The target is GXZ75_10815, a bacterial protein of the UPF0235 family, or possibly one domain of it. Its binding site spans strands and loops rich in lysine and arginine.

Target sequence: MSVINISEKDGKVTFKVKVQPRASKNELAGILGDEVKIRITAPPVDGEANKGVIRFFADLFQVPKAAVTIVSGLSSRSKTVEISGVNTSEVLKVLKK

Starting design, a helical minibinder of 81 residues: SNEAERQARIRELKGIIMGFYDENYGIDKKQDRVREELARTSSPERRRRLEERLAELIRQENAVEAKQDVVDAELAEVEAQ

Predicted starting complex, target first:
């Protein structure tokens, strides 16, 4: 059973994400190790892929884009994402559907 | 020169990575088809077969991800030179 690496500090929830850009649609794609895998349609260039990730989670958790930050891995498929205005329980309910 | 060789290697590795994205796109589409079939089936036997096929496609996806992780690490190493 996979366990998502998720933490909460200072009103922000942080978790690890594996990104598949250039996909056919935007979607949650399960758990890969301790990372949440997502597929995004954005092309695999850092600026576009990062915007796609931010939009994806902002839409998924119904928060403003400004509440979603990529805190590490800007040039990597393995990223750490931080979201303000949600708690760990809310995030886990959505990510484990 | 070493810089020209480094840039040529970077281009080569990025090309290999694009191939992995294409391969993942193909596997993604196959998974979509299986999930659509699962949504339509009421046969327990067919559902079991489709679930087995989906599990195999997920294993293929994981294998591609592992290969891409190795190439990603090599690209990062070359870019840091």
């Amino acid at each position: 059973m996979s366990v998502i690496n998720i933490s909460e500090k200072d009103g922000k929830v942080t978790f690890k994400v594996k990104v598949q850009p250039r996909a056919s649609k935007n979607e949650l794609a399960g758990i890969l190790g301790d990372e949440v895998k997502i597929r995004i349609t954005a092309p695999p260039v850092d600026g576009e892929a990062n915007k796609g990730v931010i939009r994806f989670f902002a839409d998924l958790f119904q928060v403003p884009k400004a509440a979603v930050t990529i805190v590490s891995g800007l040039s990597s498929r393995s990223k750490t994402v931080e979201i303000s205005g949600v708690n760990t329980s809310e995030v886990l309910k959505v990510l484990k559907k | 020169s070493n810089e020209a060789e480094r840039q040529a290697r970077i281009r080569e590795l990025k090309g290999i990575i694009m191939g992995f994205y294409d391969e993942n796109y193909g596997i993604d589409k196959k998974q979509d088809r299986v999930r659509e079939e699962l949504a339509r089936t009421s046969s327990p036997e067919r559902r079991r077969r489709l679930e087995e096929r989906l599990a195999e496609l997920i294993r293929q996806e994981n294998a591609v991800e592992a290969k891409q992780d190795v190439v990603d690490a090599e690209l990062a190493e070359v870019e840091a030179q």

Every structure and outcome here comes from computation, and none from an experiment.

The target's strands present Lys18, Gln20, Glu27, Leu32, Lys37 and Arg39, while its loops supply Pro21 through Lys25, Pro44 and Arg77. The binder's first helix lies mainly against the loops, and its second offers acidic side chains to Lys18, Lys37, Arg39 and Arg77. Each mutant is built on and compared with the current lead, the best design so far.

Is the binder predicted to bind better with Y21M and Y25T? No, far worse. In the first helix, Tyr21 rests against the target's Pro21, Pro44 and Arg77, and Tyr25 against its Ala23 and Ser24. The mutant cannot be placed reliably on the target. Aromatic rings fit well against prolines, so lost packing is a plausible cause, though either substitution could be responsible.

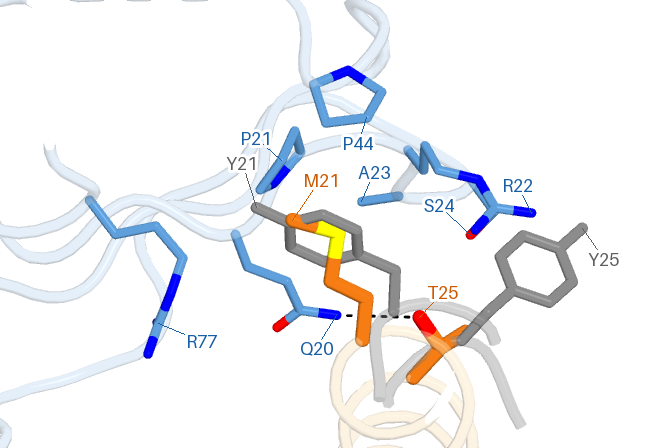
Y21M and Y25T, with old side chains gray and new ones orange, near target Pro21, Ala23, Ser24 and Pro44 in blue. Throughout, dashed lines are the polar contacts of just the one model drawn; the description keeps to bonds found in a majority of the models.

Should K29Y and E65H raise any concern? Yes, binding is predicted to worsen greatly. The binder's Lys29 only grazes target Ser24, but Glu65, in the second helix, lies against Leu32 and forms salt bridges with Lys37 and Arg77. No dependable complex emerges for the mutant. A mostly neutral histidine would forfeit those charge pairs, and the new tyrosine may also fit poorly.

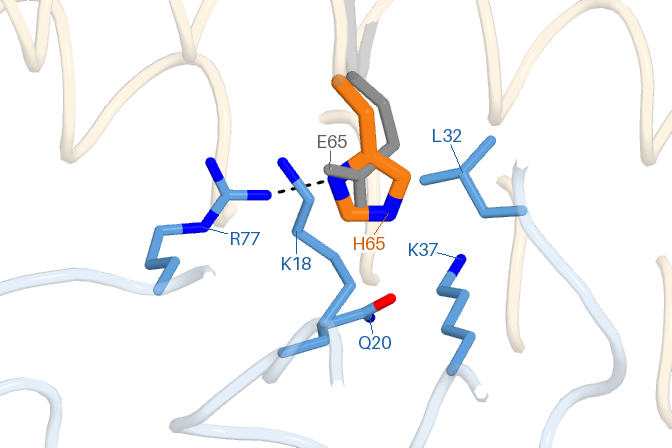
E65H with target Leu32, Lys37 and Arg77.

With Y25F and E61D, is the modelled binder stronger or weaker? Neither; it is comparable, and the starting design remains the current lead. Phe25 keeps the packing against target Ala23 and Ser24, suggesting that the tyrosine hydroxyl is dispensable. The shorter Asp61 still pairs with target Lys37 but lets go of Arg39. Meanwhile, binder Asp28 moves its hydrogen bond from Ser24 to Gln20 and escapes the like charge of Glu27, perhaps offsetting that loss.

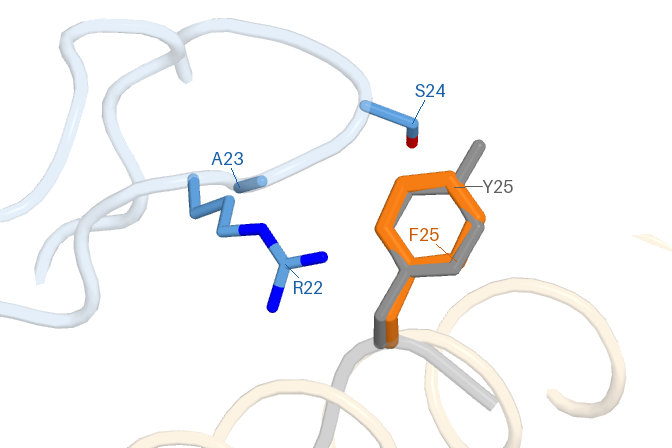
Y25F with target Arg22, Ala23 and Ser24.

Do D28N and E65S strengthen the predicted hold on the target? Yes, by a large margin, and this mutant becomes the current lead. Binder Asp28 contacts target Ser24 and Arg39 but sits near the negative Glu27; neutral Asn28 instead hydrogen-bonds to Gln20. Ser65 trades the glutamate's salt bridges and Leu32 packing for hydrogen bonds to target Arg77, including a backbone contact. Relief of repulsion and a closer fit may both help, but their shares cannot be separated.

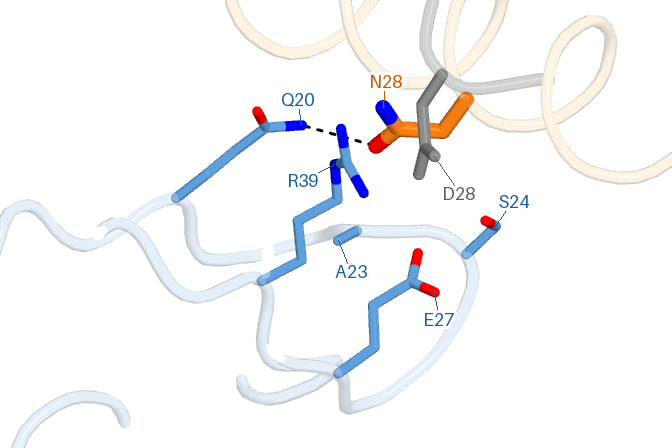
D28N with target Gln20, Ser24, Glu27 and Arg39.

Are D22S and E61D expected to enhance or reduce affinity? They are expected to reduce it. Binder Asp22 forms a salt bridge with target Arg22, whereas Ser22 finds no lasting partner. Asp61 retains the bridges to target Lys37 and Arg39 but loses the hydrogen bond that Glu61 makes to Gln20 in the current lead. A new bond from binder Asn28 to Arg39 apparently fails to compensate.

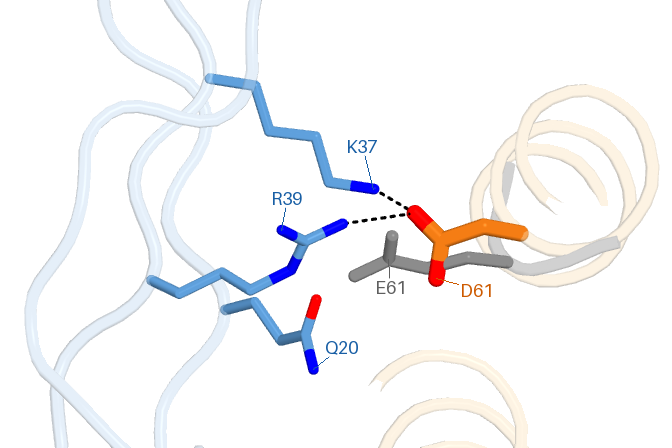
E61D with target Gln20, Lys37 and Arg39.

Might the mutant with Q31E and Q68E be expected to bind more poorly? Yes, much poorer binding is expected. Glu31 turns a hydrogen bond with target Arg39 into a salt bridge, and Glu68 adds a bridge to its packing against target Arg77. Elsewhere, however, binder Asn24 leaves Gln20, binder Asp32 loses its hydrogen bond to Ser24, and binder Ser65 loses one to Arg77. The added charge pairs may come at the expense of the surrounding fit.

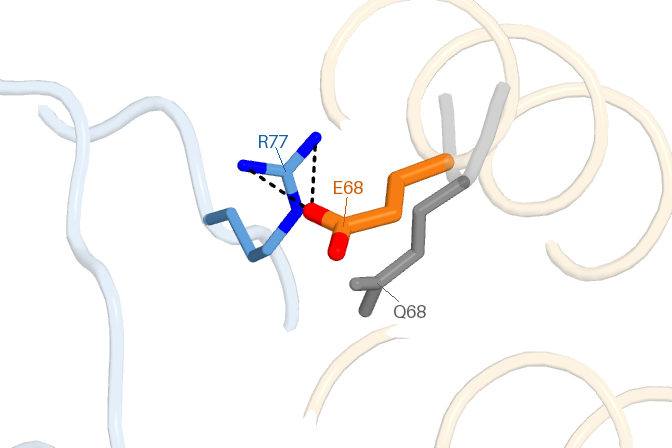
Q68E with target Arg77.

Would N28S and S65R give a stronger or weaker predicted binder? A much weaker one. In the current lead, Asn28 hydrogen-bonds to target Gln20 and Ser65 to target Arg77; the mutant's position is too uncertain to assign contacts. Serine may be too short to reach Gln20, and arginine would bring bulk and positive charge into an already basic patch.

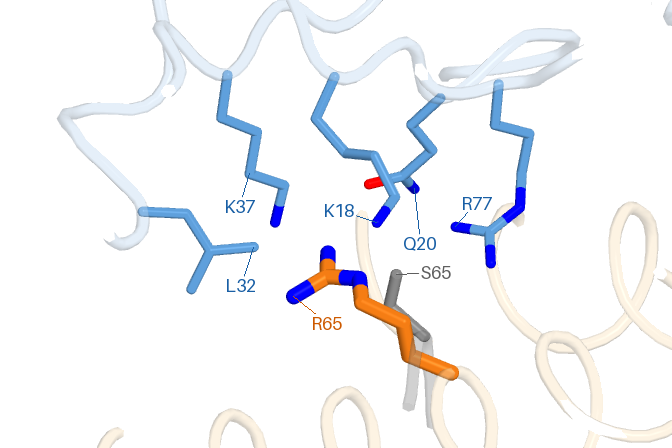
S65R with target Lys18, Lys37 and Arg77.

Does the pairing of D32N with Q68D give cause for concern? Yes, predicted binding falls sharply. Binder Asp32, although near target Glu27, hydrogen-bonds to Ser24 and pairs with Lys25, while binder Gln68 lies against Arg77. The mutant settles into no convincing arrangement. Asparagine cannot keep a salt bridge, and the shorter aspartate may cover Arg77 less well.

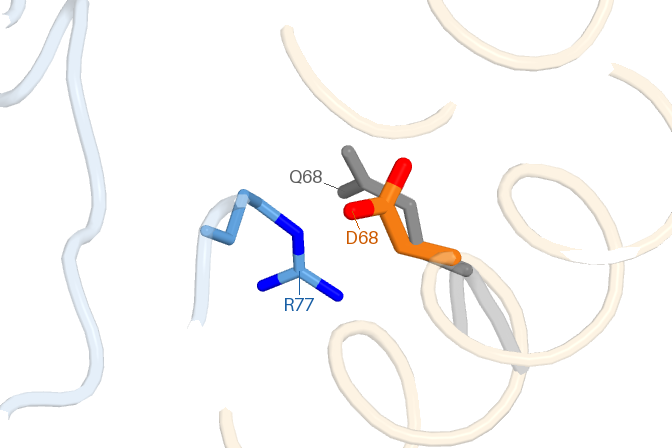
Q68D, overlaid on the earlier design's pose, with target Arg77.

Do Y21H and E61Y make modelled binding stronger or weaker? Far weaker. Binder Tyr21 normally meets Pro21, Pro44 and Arg77, and binder Glu61 engages Gln20, Lys37 and Arg39. With no trustworthy structure for the mutant complex, the explanation rests on chemistry: histidine offers the prolines a smaller, more polar ring, and tyrosine offers the basic residues no negative charge.

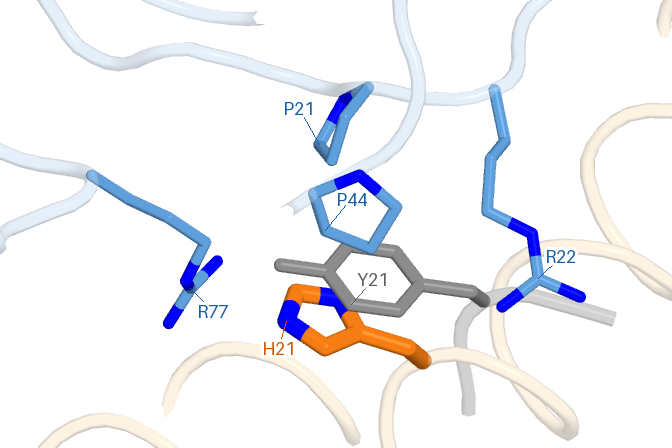
Y21H with target Pro21, Pro44 and Arg77.

Do Y21M and N62I tighten the computed grip on the target? No, it becomes much weaker. Besides removing the Tyr21 ring, this mutant replaces binder Asn62, which touches target Leu32 and hydrogen-bonds to Lys37. Isoleucine could suit Leu32 but cannot make that bond, and its actual contacts are unresolved. Each replacement of Tyr21 so far accompanies a large loss, although never as the sole substitution.

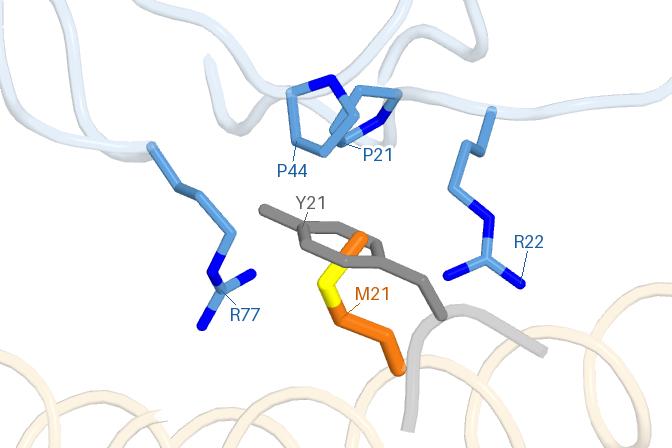
Y21M with target Pro21, Arg22, Pro44 and Arg77.

Is the combination of D32E and S65Q expected to raise or lower affinity? It is expected to lower it. Glu32 keeps the charge but only brushes target Ser24 and Lys25, with which Asp32 bonds. Gln65 hydrogen-bonds to target Gln20 in place of Arg77, and binder Asn24 loses its packing on Gln20. Longer side chains seem to misplace otherwise suitable polar groups.

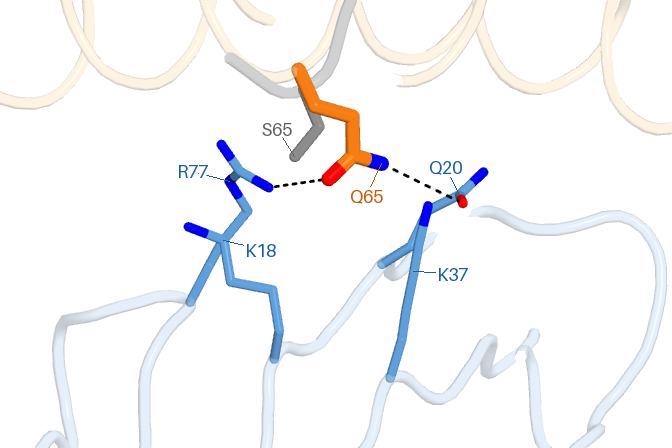
S65Q with target Gln20, Lys37 and Arg77.

Might the mutant with I58E and D72E be expected to bind more poorly? No, it is predicted to bind better, and it becomes the current lead. In the second helix, Ile58 hardly reaches target Arg39, whereas Glu58 forms salt bridges with Lys37 and Arg39. Glu72 keeps the aspartate's bridge to target Arg77 and adds packing against it. Together these gains appear to outweigh the loss of binder Met18's contact with Arg22 and binder Gln31's hydrogen bond to Arg39.

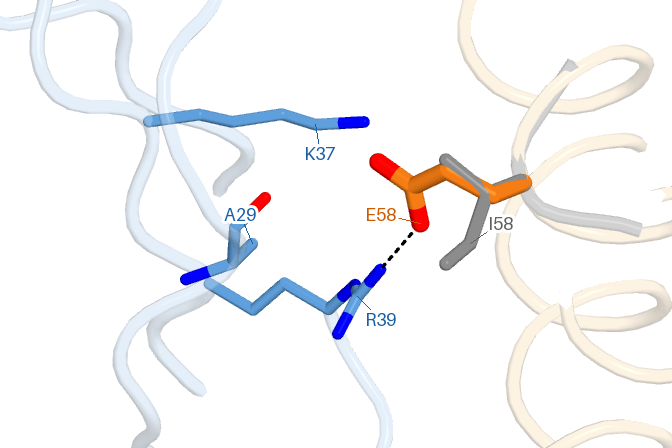
I58E with target Ala29, Lys37 and Arg39.

Does predicted binding improve with D32Y and E61Y? No, it is far worse. Tyr32 still lies against target Lys25, but without the salt bridge or the hydrogen bond to Ser24. Tyr61 merely packs against target Gln20 and Arg39, giving up the glutamate's polar bonds. Binder Asn28 switches from Gln20 to Ser24, and binder Asn24 and Asn62 lose packing. Aromatic contact seems a poor substitute for charge pairing here.

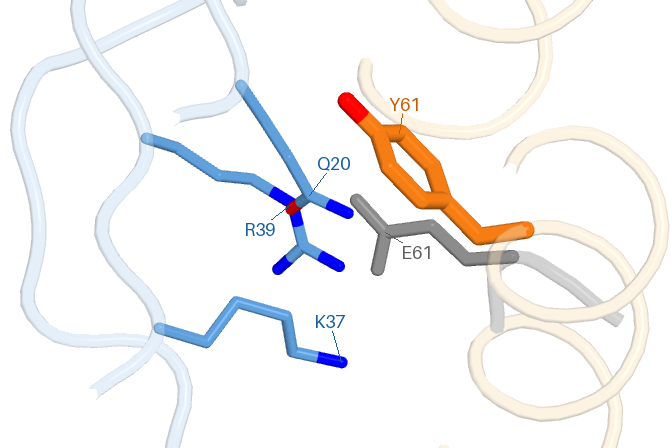
E61Y with target Gln20, Lys37 and Arg39.

Is there any reason to worry about Q68D and D69W? Yes, binding is predicted to deteriorate severely. Binder Gln68 rests on target Arg77, and binder Asp69 bridges Lys18 and Arg77. Where the mutant would sit is unclear, but tryptophan removes a well-placed charge and may crowd the site. Q68D again comes with a partner, so its own effect remains unknown.

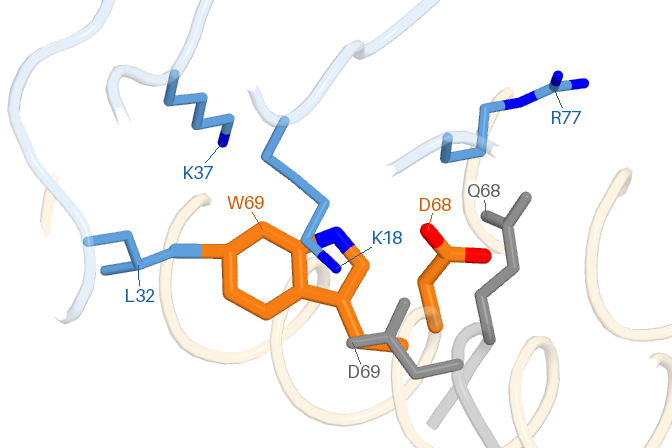
Q68D and D69W with target Lys18, Leu32, Lys37 and Arg77.

If Y21W and E58W are made, is the predicted binder stronger or weaker? Much weaker. Trp21 keeps target Pro44 but loses Pro21 and Arg77, so the larger ring does not reproduce tyrosine's fit. Trp58 exchanges its predecessor's salt bridges for packing against target Ala29 and Lys37. Binder Gln31 regains its bond to Arg39, but binder Arg35 approaches the positive Lys25, which may add a penalty.

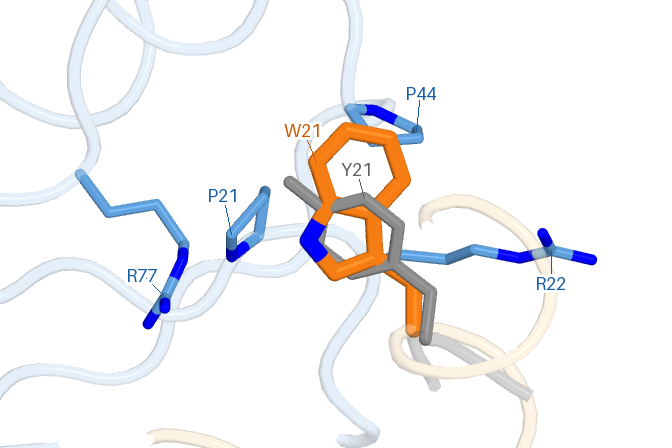
Y21W with target Pro21, Pro44 and Arg77.

Do E61Q and N62R strengthen the modelled hold on the target? No, it weakens greatly. Gln61 hydrogen-bonds to target Gln20 and Arg39 but lacks the glutamate's salt bridges. Arg62 stays against target Leu32 while losing the hydrogen bond to Lys37, and binder Asn24 slips off Gln20. Both substitutions make the binder more positive opposite a basic surface, a likely source of the loss.

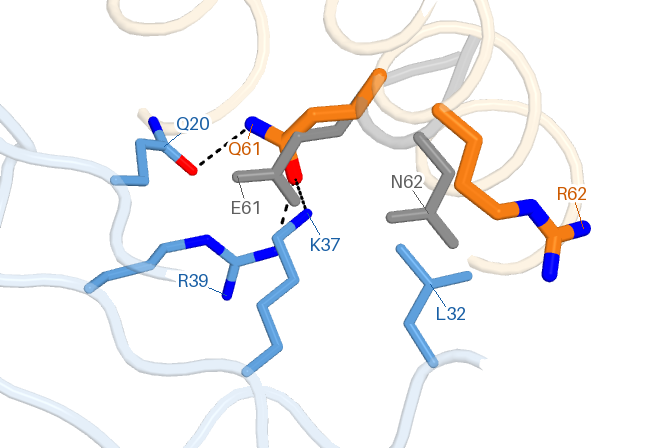
E61Q and N62R with target Gln20, Leu32, Lys37 and Arg39.

The best design overall carries D28N, E65S, I58E and D72E. Its interface is confidently modelled, and it is predicted to bind far better than the starting design.

Final sequence: SNEAERQARIRELKGIIMGFYDENYGINKKQDRVREELARTSSPERRRRLEERLAELERQENAVSAKQDVVEAELAEVEAQ

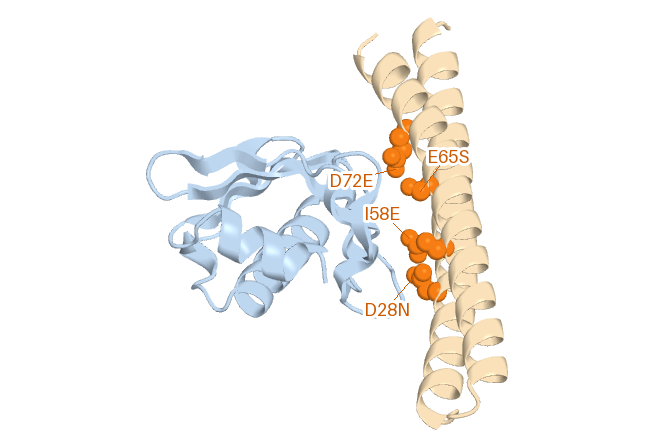
The final complex, with the target pale blue, the binder pale orange and the side chains that differ from the start as orange spheres.

Because the substitutions come in pairs, preferences at single positions are inferences. On the binder's second helix, the predictions favor well-placed acids: Glu58 and Glu61 facing target Lys37 and Arg39, Asp69 facing Lys18 and Arg77, and Glu72 alongside Arg77. Between them, they favor neutral polar residues, with binder Asn62 by Lys37 and a small Ser65 and Gln68 by Arg77.

On the first helix, they favor Tyr21 against the target's prolines, a tyrosine or phenylalanine ring at position 25, neutral Asn28 bonding to target Gln20, and aspartates at 22 and 32 for target Arg22 and Lys25.

They disfavor replacing Tyr21, exchanging paired acids for aromatics, lengthening the side chains at 32 and 65, and placing arginine at 62 or 65. Indiscriminate negative charge also fares poorly, as glutamates at 31 and 68 together show. The predictions favor an acid where it reaches a basic partner while leaving most neighboring packing and hydrogen bonds intact.